Designing a nanobody against a ComEA family DNA-binding protein

An arginine sits on a helix of our target, with a valine one turn away, glutamates on either side and a glycine-rich loop nearby. The target is a ComEA family DNA-binding protein from Nonomuraea, possibly a single domain of it, and the binder is a 124-residue nanobody. Every structure and outcome here was computed, and none was checked at the bench.

Target: MVAAAPAVLDLNTATPEQLEELPGVGEVLAARIAEFRTTHGGFRSVEQLREVSGIGDRKYAELKDKVRV

Starting nanobody: DVQLVESGGGLVQPGGSLRLSCAYSGSISSIFFMDWYRQAPGKERELVAGIGIKSGSYADSTNYADSVKGRFTISRDSAKNTVYLQMNSLKPEDTAVYYCNAFTLRDKKAASYWGQGTQVTVSS

Predicted starting complex, target first:
């Protein structure tokens, strides 16, 4: 049986464990994303991932189509 | 524990430059990111710039707030255990207390350590 992965992960409700399932996102980056969410009262756009320390243009390009707000 | 000491703040004229330093010590092998934040009176603390310290593909990776891109540069000197923020073309809206932050992760426990802050004032 093949379990379906979430097609697009919600940045504002995802748990740290769900964030870690994103390509190139480990414990450290998942924790940084969660911290940004808390500090800013949530993400207002996917583009705000670029404001997270450790997510530059290359990482953003990998992630932008796998997440939503 | 991680100790952070900021320095380099001061009073400068619009268009001027300053370089902030943050010396880090203690249990530094767990530091994954070092960041500069700032807080102006009556405003929330905001990320200014960040740099990856530990982690393969993230080492030396940098990012900046849109308001400082092209004017500020974060860098590090690992031999001196110091992170710098070079601030050029300073504007009155850059006036704030600037804080150094170290983000650590050890055994799935994340922690942030903060310096005491250094005042930057941009005024005629």
């Amino acid at each position: 049986m093949v379990a379906a992965a979430p097609a697009v992960l919600d940045l504002n409700t995802a748990t740290p464990e769900q964030l870690e399932e994103l390509p190139g996102v480990g414990e450290v980056l998942a924790a940084r994303i969660a911290e940004f969410r808390t500090t800013h009262g949530g993400f207002r756009s996917v583009e705000q991932l670029r404001e997270v320390s450790g997510i530059g243009d290359r990482k953003y390009a990998e992630l932008k189509d796998k997440v939503r707000v | 524990d991680v100790q952070l000491v900021e320095s380099g703040g001061g009073l400068v004229q619009p268009g001027g430059s300053l370089r902030l330093s943050c010396a880090y010590s203690g249990s530094i092998s767990s530091i994954f990111f070092m960041d500069w934040y700032r807080q102006a009176p009556g405003k929330e603390r905001e990320l200014v710039a960040g740099i990856g310290i530990k982690s393969g593909s993230y080492a030396d990776s940098t990012n900046y707030a849109d308001s400082v891109k092209g004017r500020f540069t974060i860098s590090r000197d690992s031999a001196k255990n110091t992170v710098y923020l070079q601030m050029n073309s300073l504007k009155p809206e850059d006036t704030a207390v600037y804080y150094c932050n170290a983000f650590t992760l050890r055994d799935k426990k994340a922690a942030s350590y903060w310096g005491q802050g250094t005042q930057v004032t941009v005024s005629s």

Numbering runs sequentially along each chain, with no antibody scheme. That arginine, target R32, began in a salt bridge with binder D35 and packed against binder F33 and F103. Substitutions were always in the binder, and each step started from the current lead, the best design up to then.

Step 1. We began with Y to F at position 58 in CDR2 and L to Y at position 105 in CDR3. Y58 had grazed target L29 and K59, while L105 packed on target E27 and V28. Next to the starting design, the variant was predicted to bind better, and it became the current lead. F58 packed on target V28, L29 and G54, and Y105 kept the leucine's contacts, reached A31 and hydrogen-bonded to E27. Both rings plausibly suited this partly nonpolar surface, though neither could be credited alone.

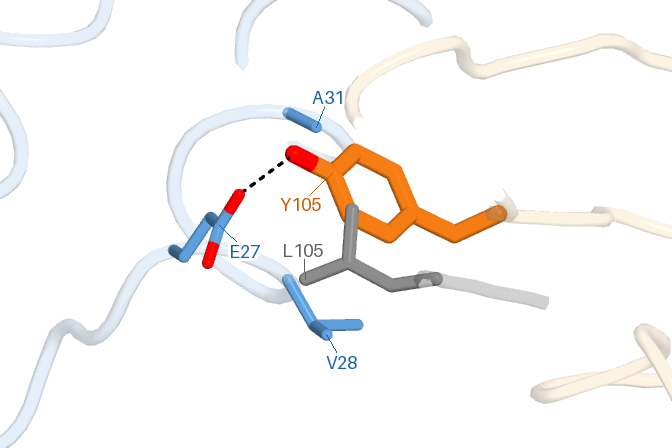
L to Y at position 105 beside target E27, V28 and A31, with the old side chain gray, the new one orange and target residues blue. Only one of the repeated predictions is pictured each time, with dashes for its possible hydrogen bonds; the text follows the consensus of the predictions, so the two can differ.

Step 2. Next came G to H at position 50 in CDR2, where the glycine had brushed target S53. Carrying histidine, the binder formed a far weaker predicted interaction than the current lead. The model could not place it reliably, perhaps because the ring lacked room among these particular neighbors.

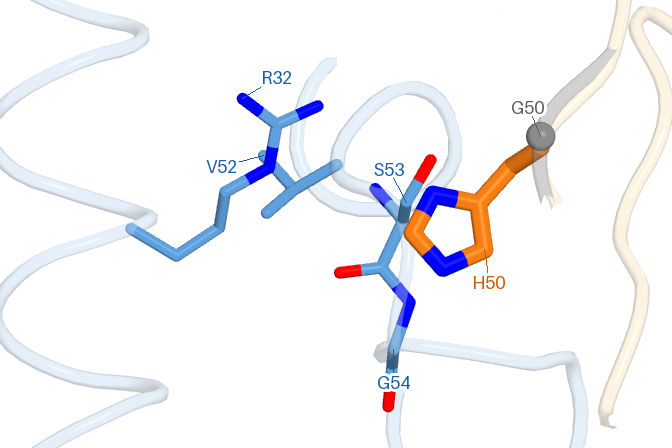
G to H at position 50, overlaid on the earlier pose near target R32, S53 and G54.

Step 3. K to G at position 108 removed a CDR3 lysine that had formed a salt bridge with target E27. With glycine in place, the binder was expected to bind far worse. No dependable pose emerged, suggesting that this design relied on the charge pair or on a less flexible loop.

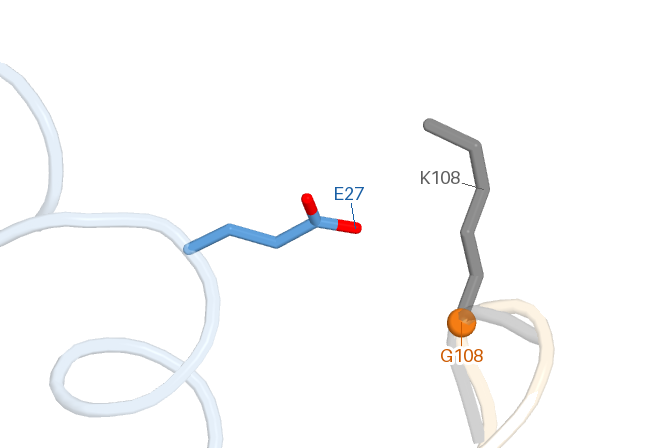
K to G at position 108, overlaid on the earlier pose near target E27.

Step 4. We then had F to Y at position 58 and Y to K at position 105, replacing the rings on target V28, L29 and G54 and on E27, V28 and A31, respectively. Predicted affinity fell sharply. The binder's placement became uncertain. Since the starting design had tolerated Y58, suspicion fell on the lysine, which could complement target E27 but offered no flat packing face.

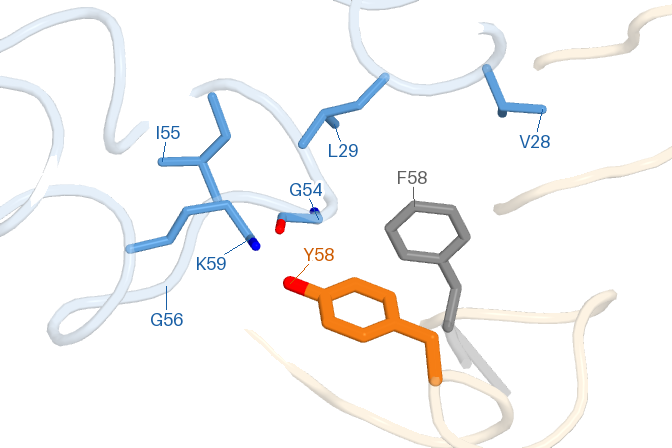
F to Y at position 58, overlaid on the earlier pose near target V28, L29 and G54.

Step 5. This step combined F to Y at position 32, F to L at 33, A to M at 110 and A to Y at 111. In CDR1, F32 had packed on target V28, and F33 on target R32, S53 and G54; both CDR3 alanines skimmed target E35. Next to the current lead, the variant was predicted to bind far worse. It had no clear pose, and lost ring packing or added bulk could each have been responsible.

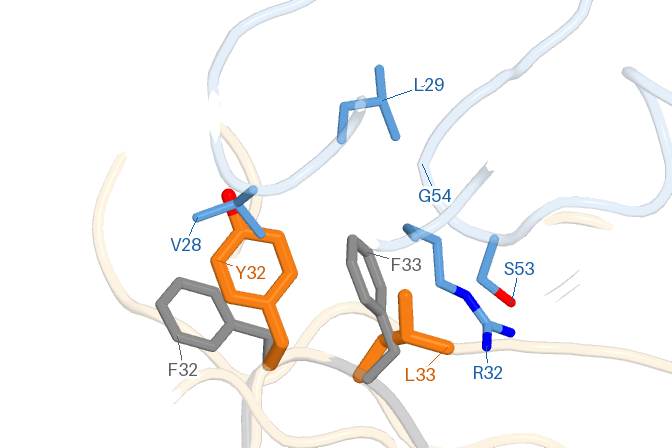
F to L at position 33 and F to Y at 32, overlaid on the earlier pose near target V28, R32 and G54.

Step 6. G to E at position 52 changed a CDR2 residue with no lasting target contact. Carrying glutamate, the binder formed a stronger predicted interaction and became the current lead. E52 also stayed clear of the target, but binder L47 gained target S53, binder S57 gained V28, and binder F58 moved from V28 to G26, while F33 and Y37 lost some packing. The effect was presumably indirect, perhaps through the loop's shape.

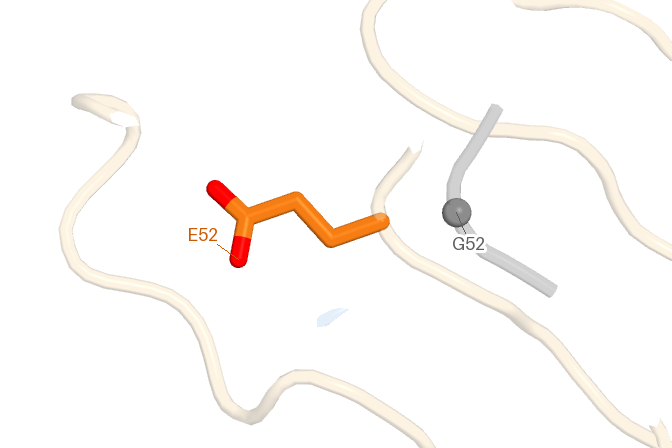
G to E at position 52, with no target residue close enough to draw.

Step 7. S to A at position 55 altered another CDR2 residue that lay off the interface. With alanine in place, the binder was expected to bind worse. Binder F33 regained target S53, but binder S57 left V28, and F58 lost G26 and a backbone hydrogen bond to target K59. The alanine made no steady contact, so the serine may have been supporting the loop.

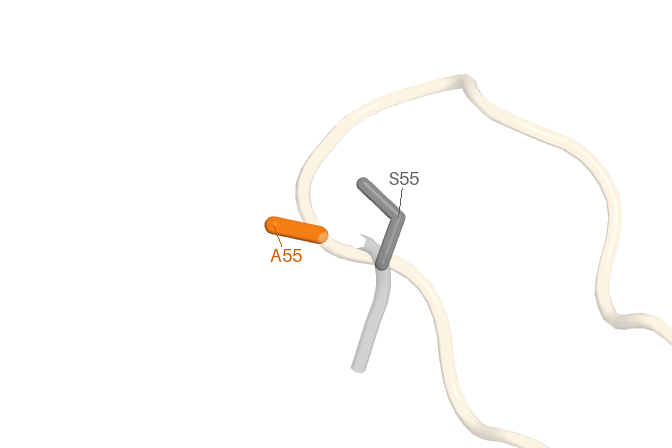
S to A at position 55, with the old binder overlaid on the new pose and no target residue close enough to draw.

Step 8. Here we had F to R at position 32, D to A at 35, G to H at 50 and K to G at 108. F32 had packed on target V28, D35 bonded to target R32 and S53, G50 brushed S53, and K108 paired with E27. Predicted affinity rose, and this became the current lead.

The pose shifted. H50 packed along target S53, G54 and I55 and hydrogen-bonded to the backbone of the latter two. Binder R32 still lay on V28, F33 added V28 and L29, and framework Y37 hydrogen-bonded to target R32. A35 only grazed the target, G108 stayed clear, and binder S57 and F58 lost their contacts. Two substitutions that had failed alone thus worked in company. Perhaps the smaller A35 made room for histidine, whose bonds made the lysine dispensable, but no variant isolated this.

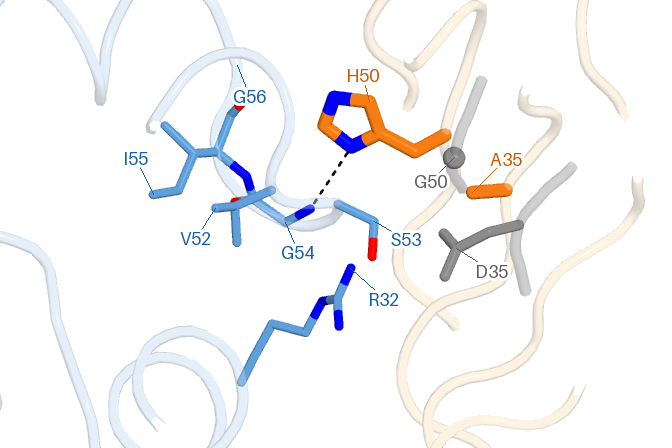
G to H at position 50 and D to A at 35 beside target R32, S53, G54 and I55.

Step 9. H to F at position 50 replaced the ring bonded to the backbone of target G54 and I55. Next to the current lead, the variant was predicted to bind far worse. The model found no convincing arrangement. Phenylalanine lacks histidine's ring nitrogens, so the hydrogen bonds probably mattered beyond simply filling space.

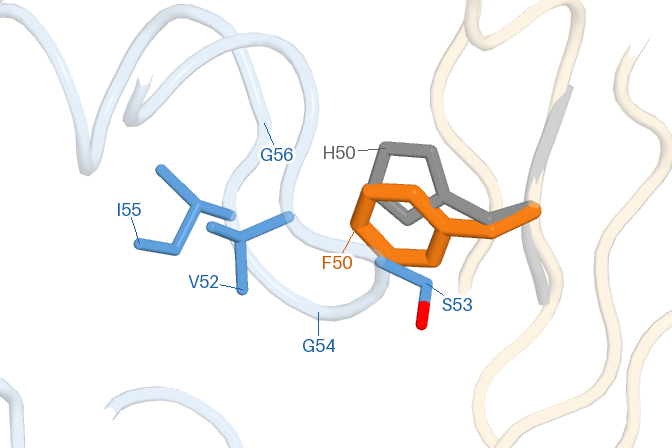
H to F at position 50, overlaid on the earlier pose near target S53, G54 and I55.

Step 10. A to I at position 110 enlarged a residue that had lightly touched target A31 and E35. Carrying isoleucine, the binder formed a far weaker predicted interaction. Its position was unresolved; a branched side chain may have crowded the helix or distorted CDR3.

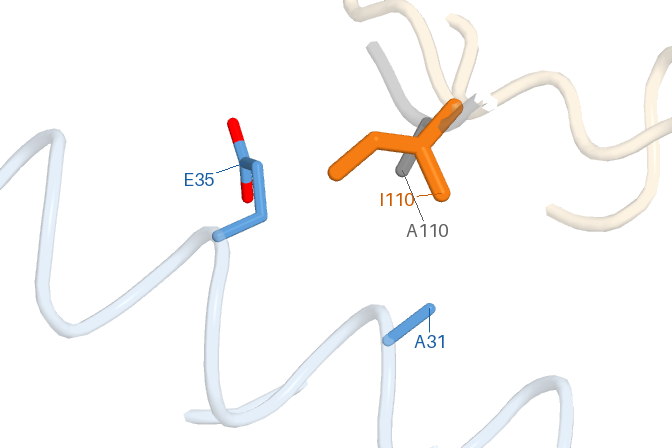
A to I at position 110 beside target A31 and E35.

Step 11. Next were A to T at position 35, F to V at 103, A to L at 111 and S to E at 112. A35 had grazed target S53, and F103 packed on target A31, R32 and E35. A111 skimmed E35, and S112 hydrogen-bonded to it. With these in place, the binder was expected to bind far worse. No reliable complex emerged. Losing the ring and setting a glutamate against target E35 were both plausible causes.

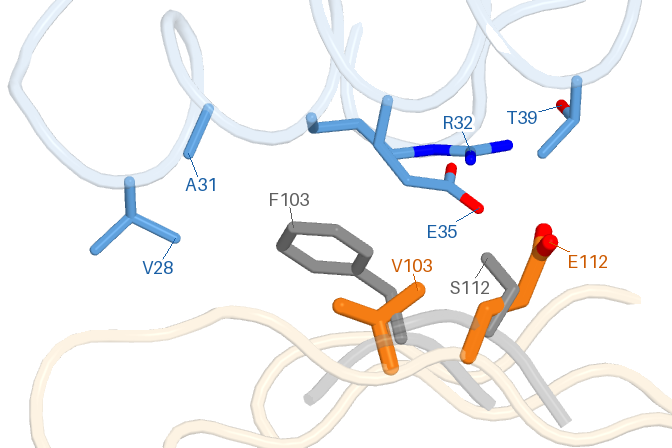
S to E at position 112 and F to V at 103, overlaid on the earlier pose near target A31, R32 and E35.

Step 12. F to T at position 103 came alone, replacing the ring across target A31, R32 and E35. Predicted affinity fell steeply. The binder could not be placed with confidence, probably because threonine was too short and polar to cover that stretch of helix.

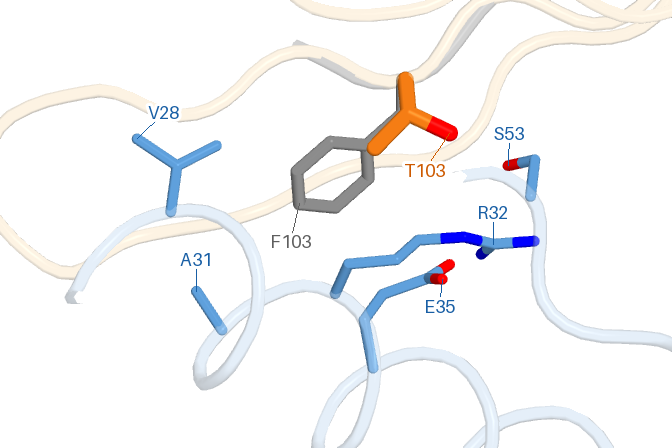
F to T at position 103, overlaid on the earlier pose near target A31, R32 and E35.

Step 13. We paired H to G at position 50 with F to G at 58. H50 had held the target's S53 to I55 loop, whereas F58 no longer made steady contact. Next to the current lead, the variant was predicted to bind worse. It adopted a different pose, with G50 brushing target T38 and G58 free. The lost histidine was the likelier cause, though a looser CDR2 could have contributed.

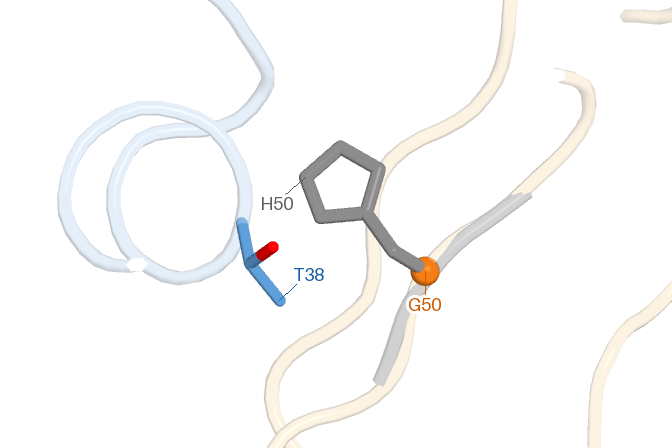
H to G at position 50 near target T38, with the old binder overlaid on the new pose.

Step 14. This step brought F to Q at positions 33 and 103, A to R at 111 and S to H at 112. F33 had spanned target V28, L29, R32, S53 and G54, F103 covered the helix, and the other two lay by target E35. Carrying these, the binder formed a far weaker predicted interaction. The pose was indeterminate; flexible, polar glutamines were probably poor replacements for the rings flanking target R32.

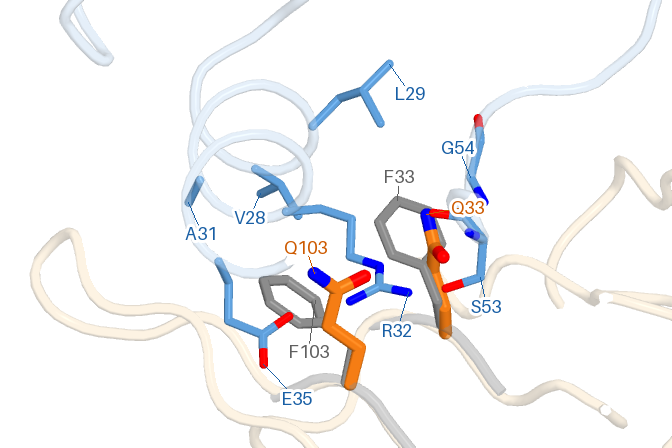
F to Q at positions 33 and 103, overlaid on the earlier pose near target V28, R32 and E35.

Step 15. N to R at position 101 accompanied Y to F at 105. N101 had grazed target R32 and S53, and Y105 hydrogen-bonded to target E27. With both in place, the binder was expected to bind far worse. It had no trustworthy pose. The new arginine may have repelled target R32, and phenylalanine lacked the hydroxyl for E27, but the effects could not be separated.

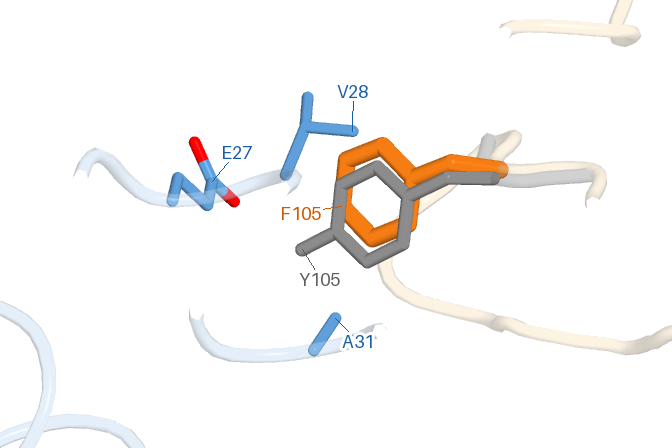
Y to F at position 105, overlaid on the earlier pose near target E27, V28 and A31.

Step 16. Then came A to D at position 35, H to G at 50, E to S at 52 and I to L at 53. A35 had brushed target S53, H50 gripped that loop, and the others made no steady contact. Predicted affinity dropped a long way. In a different pose, binder D35, G50 and S52 merely grazed target T38, and D35 also R37. The aspartate did not recover its salt bridge, and losing histidine again coincided with relocation.

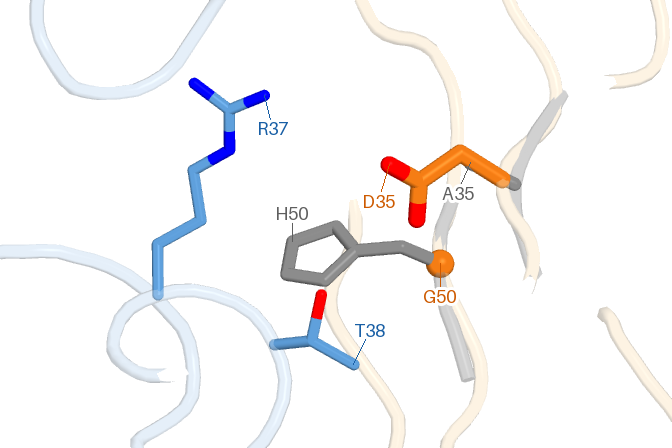
H to G at position 50 and A to D at 35 near target R37 and T38, with the old binder overlaid on the new pose.

Step 17. We next had F to S at position 33, F to A at 103, Y to T at 105 and S to E at 112. The rings had covered the target helix from E27 to E35, where S112 bonded. Next to the current lead, the variant was predicted to bind far worse. No credible placement remained, plausibly because so much packing surface was gone.

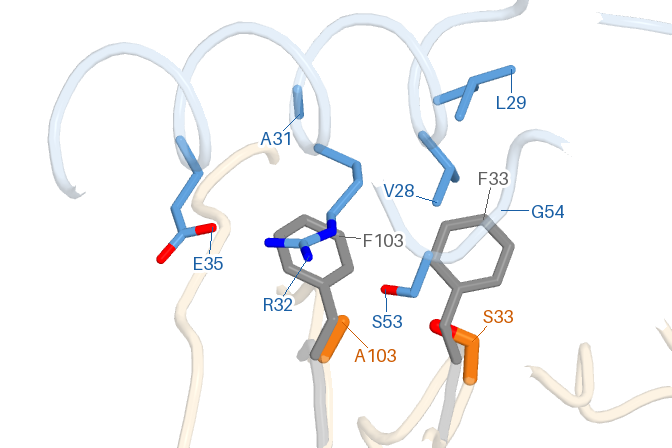
F to S at position 33 and F to A at 103, overlaid on the earlier pose near target V28, A31 and R32.

Step 18. R to S at position 32 and S to G at 112 changed the residues that packed on target V28 and hydrogen-bonded to target E35, respectively. Carrying both, the binder formed a far weaker predicted interaction. Each replacement only skimmed its old partner, suggesting that side-chain length at 32, the hydroxyl at 112, or both had mattered.

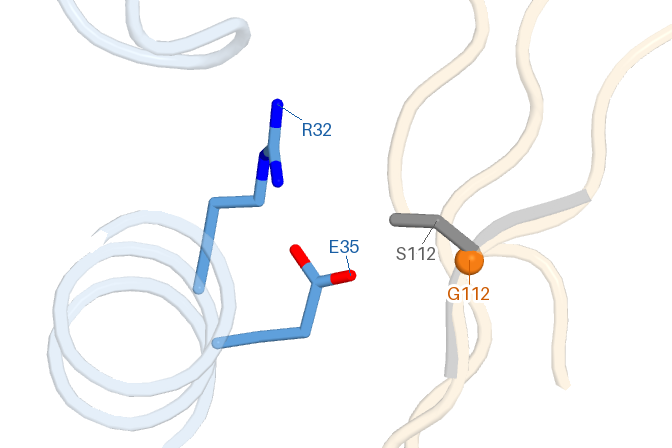
S to G at position 112 beside target R32 and E35.

Step 19. This step combined F to Q at position 33, N to K at 101, Y to A at 105 and A to L at 110. F33 had bridged the target's helix and loop, Y105 held target E27, and N101 and A110 lay lightly against target R32 and A31, respectively. With these in place, the binder was expected to bind far worse. The model settled on no pose; missing rings, a positive charge near target R32 and added bulk were all suspects.

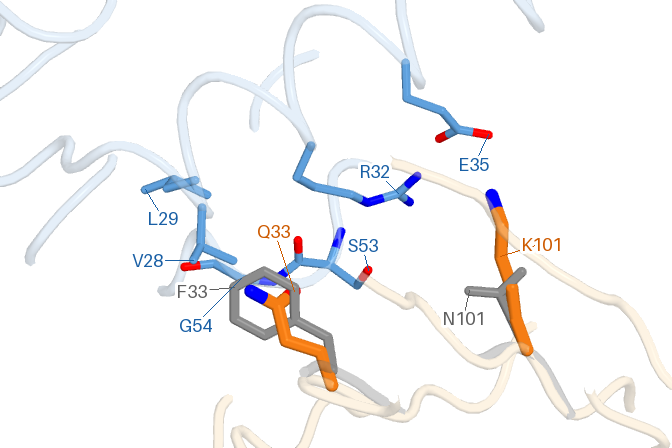
F to Q at position 33 and N to K at 101, overlaid on the earlier pose near target V28, R32 and S53.

The best design was therefore that of step 8, which also carried the substitutions from steps 1 and 6. It had a confidently modelled interface and was predicted to bind far better than the starting nanobody.

Final nanobody: DVQLVESGGGLVQPGGSLRLSCAYSGSISSIRFMAWYRQAPGKERELVAHIEIKSGSFADSTNYADSVKGRFTISRDSAKNTVYLQMNSLKPEDTAVYYCNAFTYRDGKAASYWGQGTQVTVSS

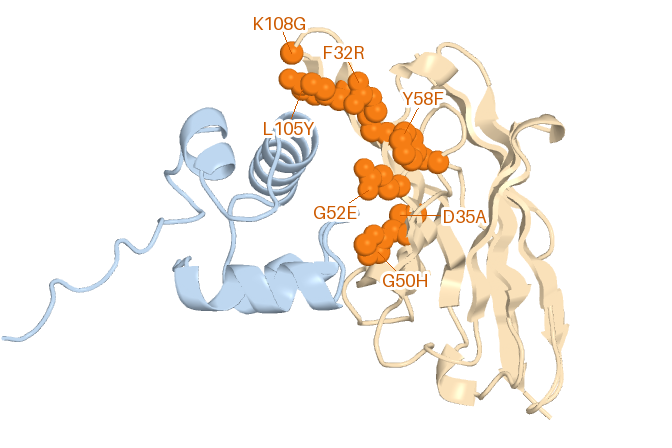
The final complex, with the target pale blue, the binder pale orange and side chains that differ from the start as orange spheres.

So what did this target want? The predictions favored aromatic cover for its helix: binder F33 and F103 around target R32, and Y105 on V28 and A31. They favored hydroxyls for the flanking glutamates, binder Y105 for E27 and S112 for E35, and a long side chain at binder position 32 over V28. Of these, only F103 was tested alone. At the target's G54 and I55 backbone they favored histidine at position 50, though only in the design that also had A35 and its accompanying substitutions. Away from the interface, they preferred binder E52 and S55.

The framework contributed modelled contacts that were never varied: binder Y37 with target R32 and E51, L47 with E51 and S53, E44 with R44, and K69 with D57. The predictions argued against shrinking the aromatic residues, adding bulk at position 110 or removing the polar ring at 50, and, less certainly, against placing like charges beside target R32 or E35.